The site on YajD, a putative HNH nuclease from Bacillales, posed a problem of mixed chemistry. Lysine-rich helical segments lay beside loops carrying leucines, prolines and charges of both signs, so a binder had to cover nonpolar surface without leaving the neighboring charges buried and unpaired. All structures and outcomes described here were computed, and none was measured in a binding experiment.

Target sequence: MNFYKLKIWKNKRVKVLKRDSYECQECKRYGRNRTATTVHHCNPLETHPQWRLESWNLLSLCTTCHDKMHDRNNNVLTTLGEYWRERVTKVSPLPRNISTKQQRTEEEDLFQ

Starting nanobody (VHH): EVQLVESGGGLVQAGGSLRLSCVASGITLRDNFLAWYRQPPGNERDWVATISDELTDYADSVKGRFTVSRDNAKNTLYLQMNSLEPEDTATYYCWDSDDRIWGQGTLVTVSS

Folding the sequences together gives this model.
Amino acid sequence: MNFYKLKIWKNKRVKVLKRDSYECQECKRYGRNRTATTVHHCNPLETHPQWRLESWNLLSLCTTCHDKMHDRNNNVLTTLGEYWRERVTKVSPLPRNISTKQQRTEEEDLFQ
Amino acid sequence: EVQLVESGGGLVQAGGSLRLSCVASGITLRDNFLAWYRQPPGNERDWVATISDELTDYADSVKGRFTVSRDNAKNTLYLQMNSLEPEDTATYYCWDSDDRIWGQGTLVTVSS
């Protein structure tokens, strides 16, 4: 079954949009308020399927910014896509030496 | 307060079996995406298995040997580990992505 048609994905997508106040997080970096229309896997589904439902790996984006994350010709992330991948992975509560409480606080600061 | 408590770890000879339990409180397991991770001595936490209503998945290293399941009446997640190898030695953690909560872990030691 297509992952994006699963109920668990649809529910997670709504939770992430609500976490992000339905605002594009890339536009927000530049002080712009743009409505998010998609939820992006910062570590892509193809390379990190184990993280496909992890909230820390998911980012609310408008369509324009989402298109900027992917190099469709080479099936890889763009420089902007890699920026977000590194950023969310750095604050991930997964495989770190820092405490779980400290990691959660850093993730919360990243997403508000 | 969401709380996850793992149990069932111990010392077992190679080829043996163990069943780990993760008892949850403050959440209903039926409605959540849950995972098992493990941390080998001196290494990072590695993903082991994921379970939800619509999705069950395993790391390649444990496919065919480990089975994840849950008992919604007992609000308990299980990991059945068969054909254990010394490389399976690790502290095993239960993970709730939505609440970003780790359990305290249960140690599994597989001797040669």

Residues were numbered sequentially along each chain, not by an antibody scheme. In the starting model, the nanobody's Phe33 in CDR1 rested on target Leu53, Asp57 in CDR2 paired with target Arg52, and Asp98 in CDR3 paired with target Lys12 and Lys15. Framework residues Tyr37 and Trp102 covered target Leu94. Each mutant was made from, and compared with, the best design so far, called the incumbent.

R100N, in CDR3, ranked far lower than the starting design. Arg100 had formed a salt bridge with target Glu107 and a backbone hydrogen bond with target Arg104. The short, neutral asparagine could not keep that ion pair, which may have mattered in this background, but the mutant could not be placed reliably on the target.

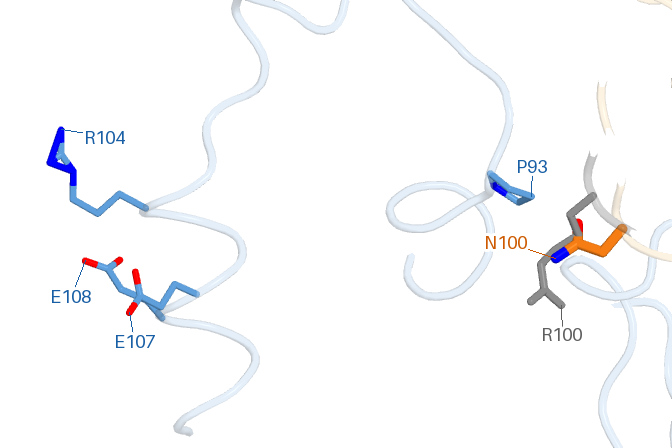
R100N near target Pro93, Arg104 and Glu107, with the old side chain in gray, the new one in orange and target residues in blue. Here and below, any dashes link polar atoms that lie close in one sampled model; only those that persist from model to model count as bonds in the text.

D57E/D98N was expected to reduce affinity sharply. The first mutation lengthened the acid paired with target Arg52, and the second neutralized the one paired with target Lys12 and Lys15. No dependable binding mode emerged. Lost attraction to the lysines was a plausible cause, though the effects of the two mutations were not separated.

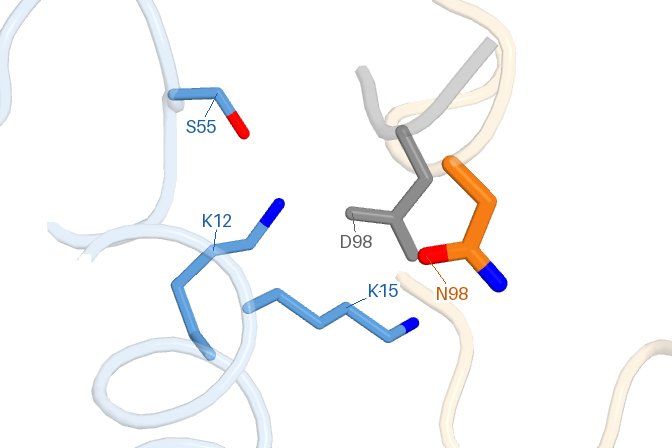
D98N overlaid on the earlier design's pose, with target Lys12, Lys15 and Ser55.

D57L/S97D ranked much higher and became the incumbent. Leu57 traded the salt bridge with target Arg52 for packing against that residue. In CDR3, Ser97 had hydrogen-bonded to target Glu54 and the backbone of Leu53 and Ser55. Asp97 bonded to both backbone and side chain of target Ser55 and added a salt bridge to Lys12. These gains may have outweighed its closeness to the like-charged target Glu54, although Leu57 could also have contributed.

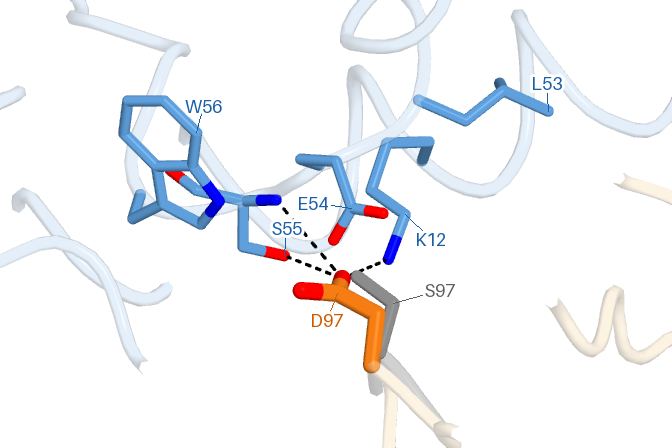
S97D beside target Lys12, Leu53, Glu54 and Ser55.

With F33M/I101F, the design ranked far below the new incumbent. Phe33 had lain against target Ile8 and Leu53, whereas Ile101 in CDR3 only grazed target Thr100. The mutant's position was uncertain. Flexible methionine may have been a poor substitute for a flat ring, or the added bulk may have disturbed CDR3.

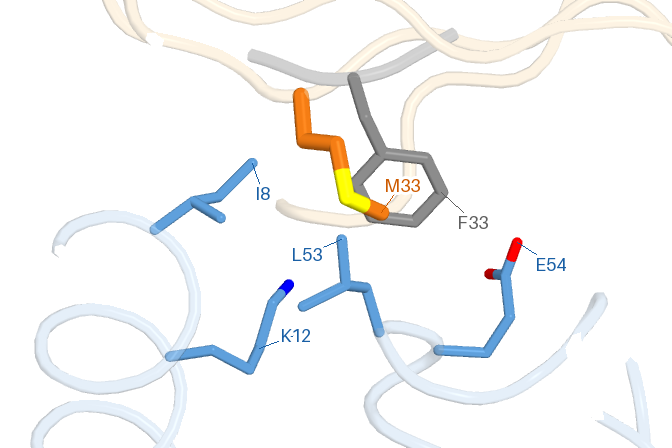
F33M among target Ile8, Lys12 and Leu53.

A large reduction in affinity was expected from D97G/D99E. Gly97 lost the bonds to target Lys12 and Ser55 and kept only a faint contact with Glu54. Asp99 had brushed target Arg104, and Glu99 found no consistent partner. The nanobody shifted, and its Tyr37 lost a hydrogen bond to target Glu54. Removing the well-connected Asp97 seemed the likelier cause.

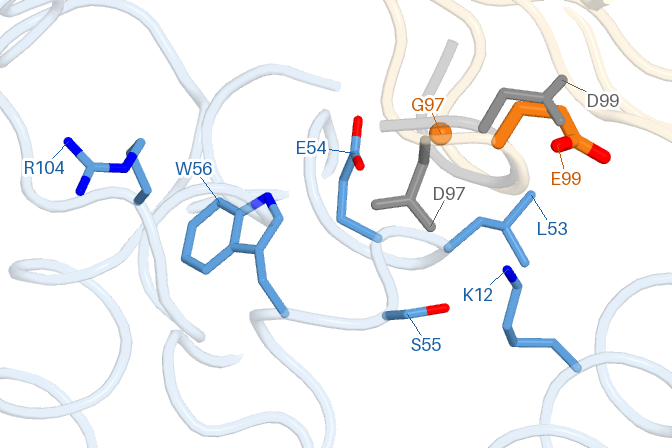
D97G/D99E with target Lys12, Glu54, Ser55 and Arg104.

L57V/R100D was expected to enhance affinity, and both mutations were carried forward. The smaller Val57 only skimmed target Ile8, Arg52 and Leu53. Arg100 had paired with target Glu107 but also sat near the positive Arg104, while Asp100 lay against target Pro93 instead. The binder moved, its Phe33 leaving target Leu53 and gaining Asn11 and Lys15, and its Asp31 forming a backbone hydrogen bond with that lysine. The benefit may have come from this repositioning or from relief of the repulsion between arginines.

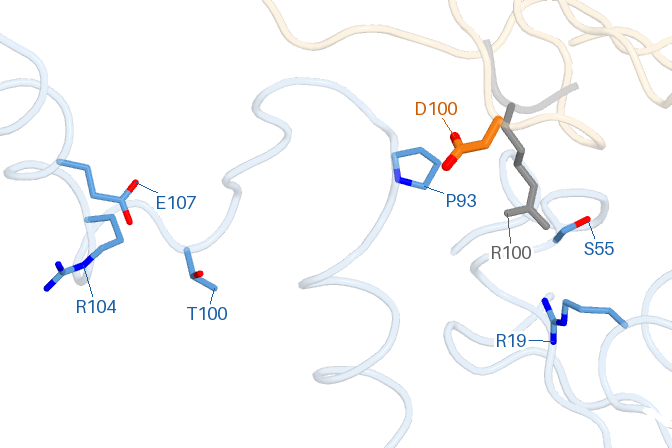
R100D with target Pro93, Arg104 and Glu107.

L55K/W95G ranked far lower. Leu55 in CDR2 had covered target Lys7 and Ile8, and Trp95 in CDR3 had leaned on target Pro93. The mutant, which lacked a trustworthy pose, introduced a positive charge near a target lysine and removed a large ring. Either change could have been responsible.

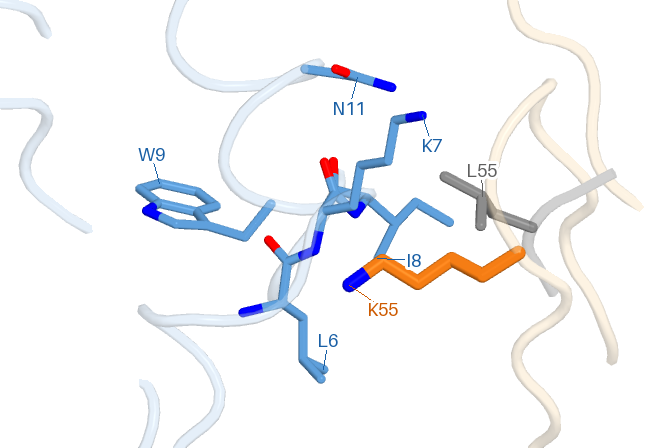
L55K superimposed on the earlier design's pose, near target Lys7, Ile8 and Asn11.

D31G/V57D was expected to reduce affinity greatly. The binder's Asp31 had made a backbone hydrogen bond with target Lys15, but the new complex was too uncertain to show whether it survived. Glycine may have loosened CDR1. Asp57 had paired with target Arg52 at the start, but after the shift its charge may have been costly beside target Ile8 and Leu53.

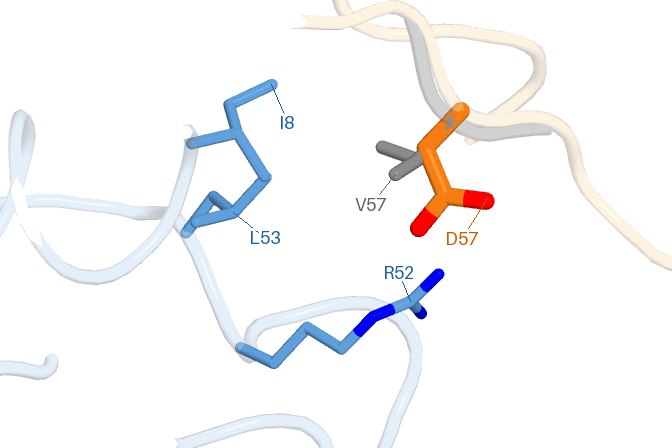
V57D laid onto the earlier design's pose, beside target Ile8, Arg52 and Leu53.

The single mutation V57R ranked much lower and gave no reliable complex. Valine had sat lightly against target Ile8, Arg52 and Leu53. A long, positive side chain there probably met crowding, repulsion from Arg52, or both.

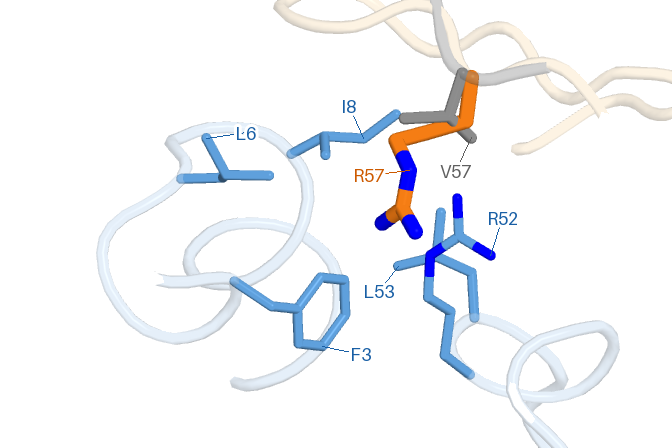
V57R overlaid on the earlier design's pose, with target Phe3, Leu6, Ile8, Arg52 and Leu53.

For D97H, a steep reduction in affinity was predicted. Asp97 had linked target Lys12 and Ser55, and the histidine mutant could not be positioned with confidence. A bulkier, mostly neutral ring was unlikely to reproduce the salt bridge or the geometry of the hydrogen bonds.

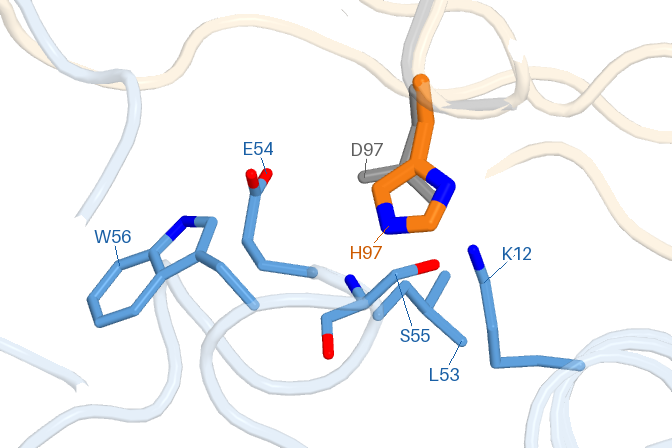
D97H next to target Lys12, Glu54 and Ser55.

V57Y ranked lower than the incumbent. Where valine had made only light contact, Tyr57 packed against target Phe3, Leu6, Arg52 and Leu53 and hydrogen-bonded to Arg52. Elsewhere, however, the binder's Trp47, Ser52 and Asp100 lost their packing with target Arg52, Ile8 and Pro93, respectively. The ring apparently gained its local contacts at the expense of the wider fit.

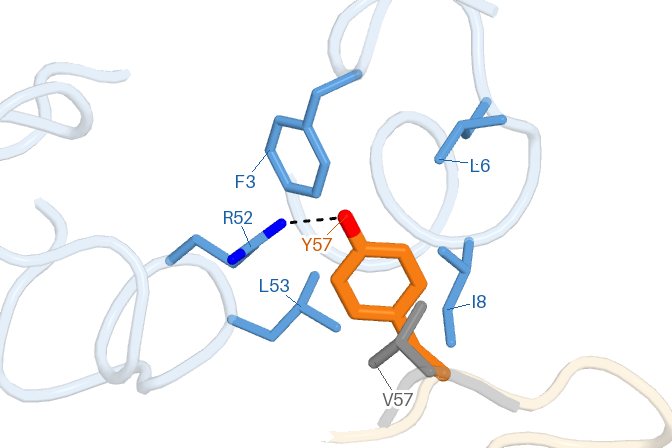
V57Y among target Phe3, Leu6, Arg52 and Leu53.

D97N was expected to reduce affinity by a wide margin, and its binding mode was unresolved. Asparagine has nearly the shape of aspartate and can still form hydrogen bonds, but carries no charge. This was the clearest suggestion that the binder's Asp97 mattered for its salt bridge to target Lys12.

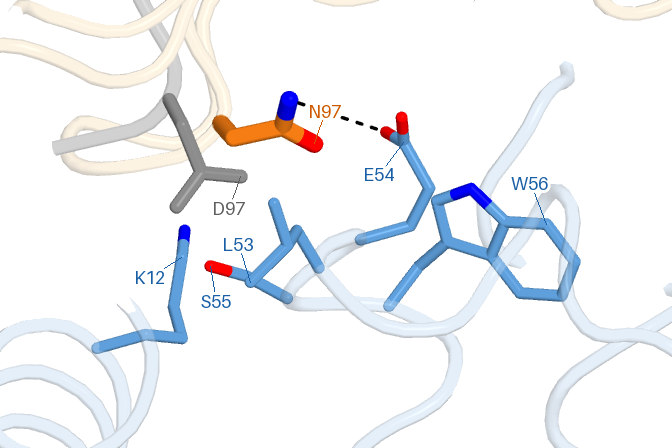
D97N with target Lys12, Glu54 and Ser55.

F33L/Y58H fell far down the ranking. Phe33 had nestled among target Ile8, Asn11, Lys12 and Lys15, while Tyr58 in CDR2 scarcely reached target Arg52. Without a credible pose the cause stayed open, but leucine may have been too small to cover the helical surface as the ring had.

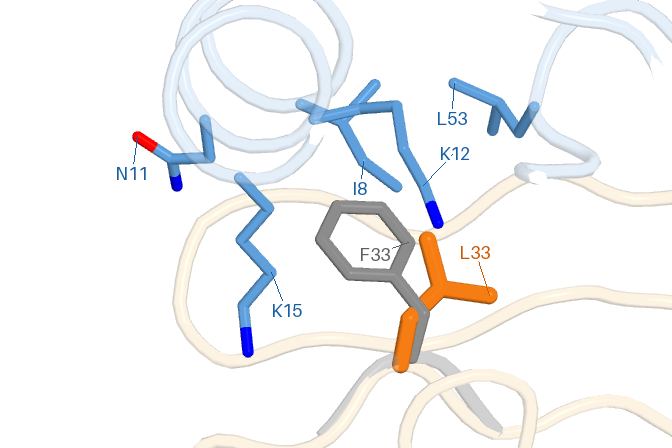
F33L superimposed on the earlier design's pose, with target Ile8, Asn11, Lys12 and Lys15.

F33S/L55N ranked much lower and could not be placed convincingly. The binder's Phe33 and Leu55 had both packed against target Ile8 and its neighbors. Small polar replacements presumably stripped nonpolar cover from that helix, though the share of each was unknown.

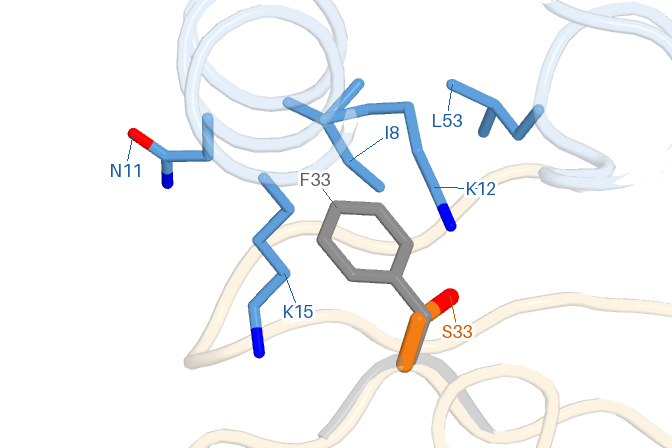
F33S laid onto the earlier design's pose, near target Ile8, Asn11, Lys12 and Lys15.

D100Y ranked higher and took over as the incumbent. Asp100 had packed only against target Pro93. Tyr100 kept that contact, spread onto target Ser55 and Trp56, and hydrogen-bonded to the Trp56 backbone. The binder's Asp31 also gained a salt bridge to target Lys15, and its Asp97 packed against target Glu54. A ring with a polar tip seemed well matched to a patch offering both nonpolar surface and an accessible backbone.

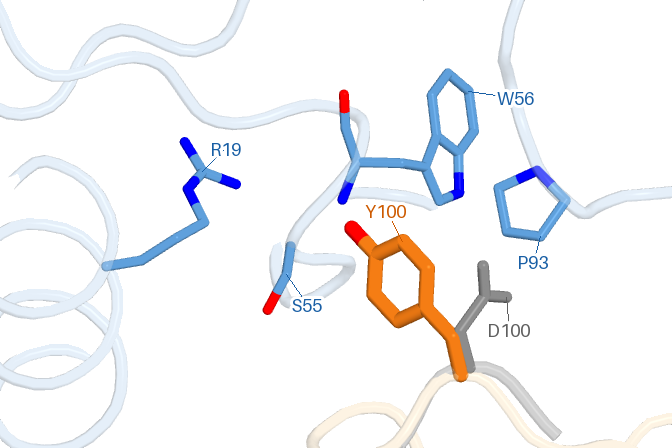
D100Y beside target Arg19, Ser55, Trp56 and Pro93.

Reduced affinity was expected from D98Y. Asp98 had packed against target Lys15 and formed a salt bridge with it, whereas Tyr98 made no lasting contact. The bridge from binder Asp31 to the same lysine also disappeared, suggesting that this spot favored an acid over aromatic bulk.

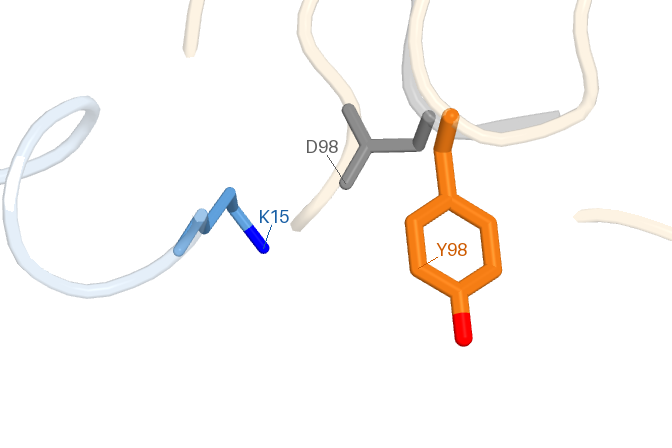
D98Y with target Lys15.

L55I/D97S ranked far lower and yielded no dependable structure. Isoleucine changed the branching of the side chain that met target Lys7 and Ile8, while the return to serine removed the charge facing target Lys12. The latter fitted the other losses of Asp97, although a cost from Ile55 could not be excluded.

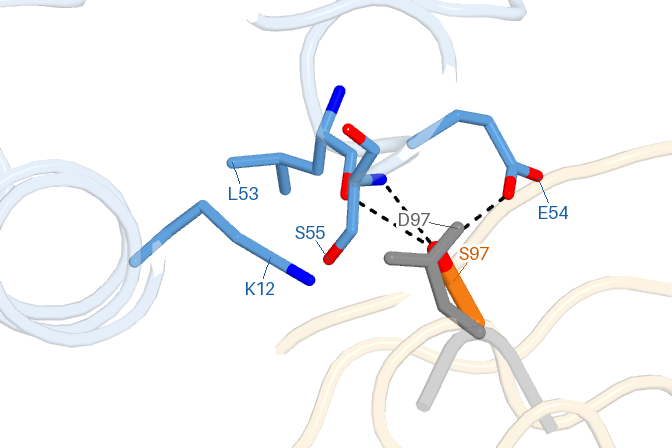
D97S near target Lys12, Leu53, Glu54 and Ser55.

L55D/Y100R ranked about level with the incumbent, which was retained. Asp55 kept leucine's contact with target Ile8 but not Lys7, and Arg100 kept target Pro93 but not Ser55 or Trp56. The salt bridge between binder Asp31 and target Lys15 was lost as well. The contacts did not explain why these losses cost so little.

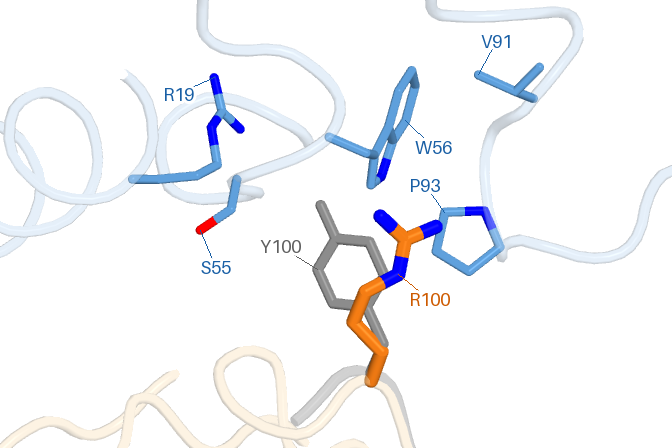
Y100R with target Arg19, Ser55, Trp56 and Pro93.

The best design overall carried D57V/S97D/R100Y relative to the start. It ranked far higher than the starting nanobody, and its interface was predicted with confidence.

Final sequence: EVQLVESGGGLVQAGGSLRLSCVASGITLRDNFLAWYRQPPGNERDWVATISDELTVYADSVKGRFTVSRDNAKNTLYLQMNSLEPEDTATYYCWDDDDYIWGQGTLVTVSS

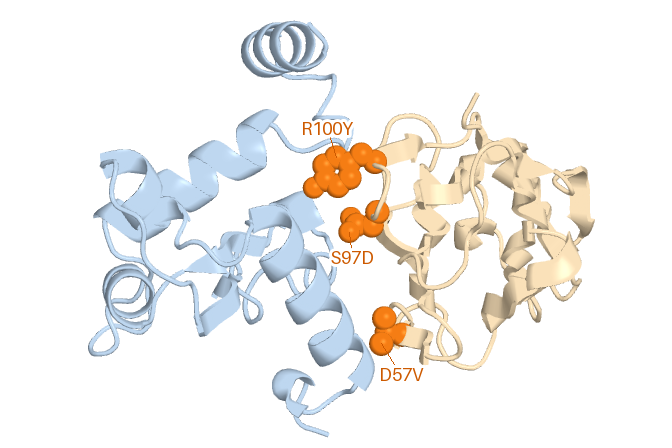
The whole final complex, with the target in pale blue, the binder in pale orange and the side chains of D57V/S97D/R100Y as orange spheres.

Taken together, the predictions favored a binder that met the target's helical lysines with acids and its nonpolar patches with rings. The strongest case was for binder Asp97, facing target Lys12 and Ser55, where even asparagine was a poor substitute. Binder Asp98 and Asp31 supplied the charge opposite target Lys15. Tyrosine was preferred to aspartate at binder position 100, against target Trp56 and Pro93, though arginine was tolerated alongside L55D. The binder's Phe33 on the helix and Trp95 at target Pro93 looked worth keeping, but were changed only in double mutants. Framework residues Tyr37, Glu44, Arg45, Trp47 and Trp102 engaged the target's loops and were never varied.

At binder position 57, the predictions favored a modest aliphatic side chain, with valine ahead of both tyrosine and arginine. The changes to avoid were bulk or positive charge at that position, loss of the acids at binder positions 97 and 98, and extra local contacts that came at the cost of packing elsewhere.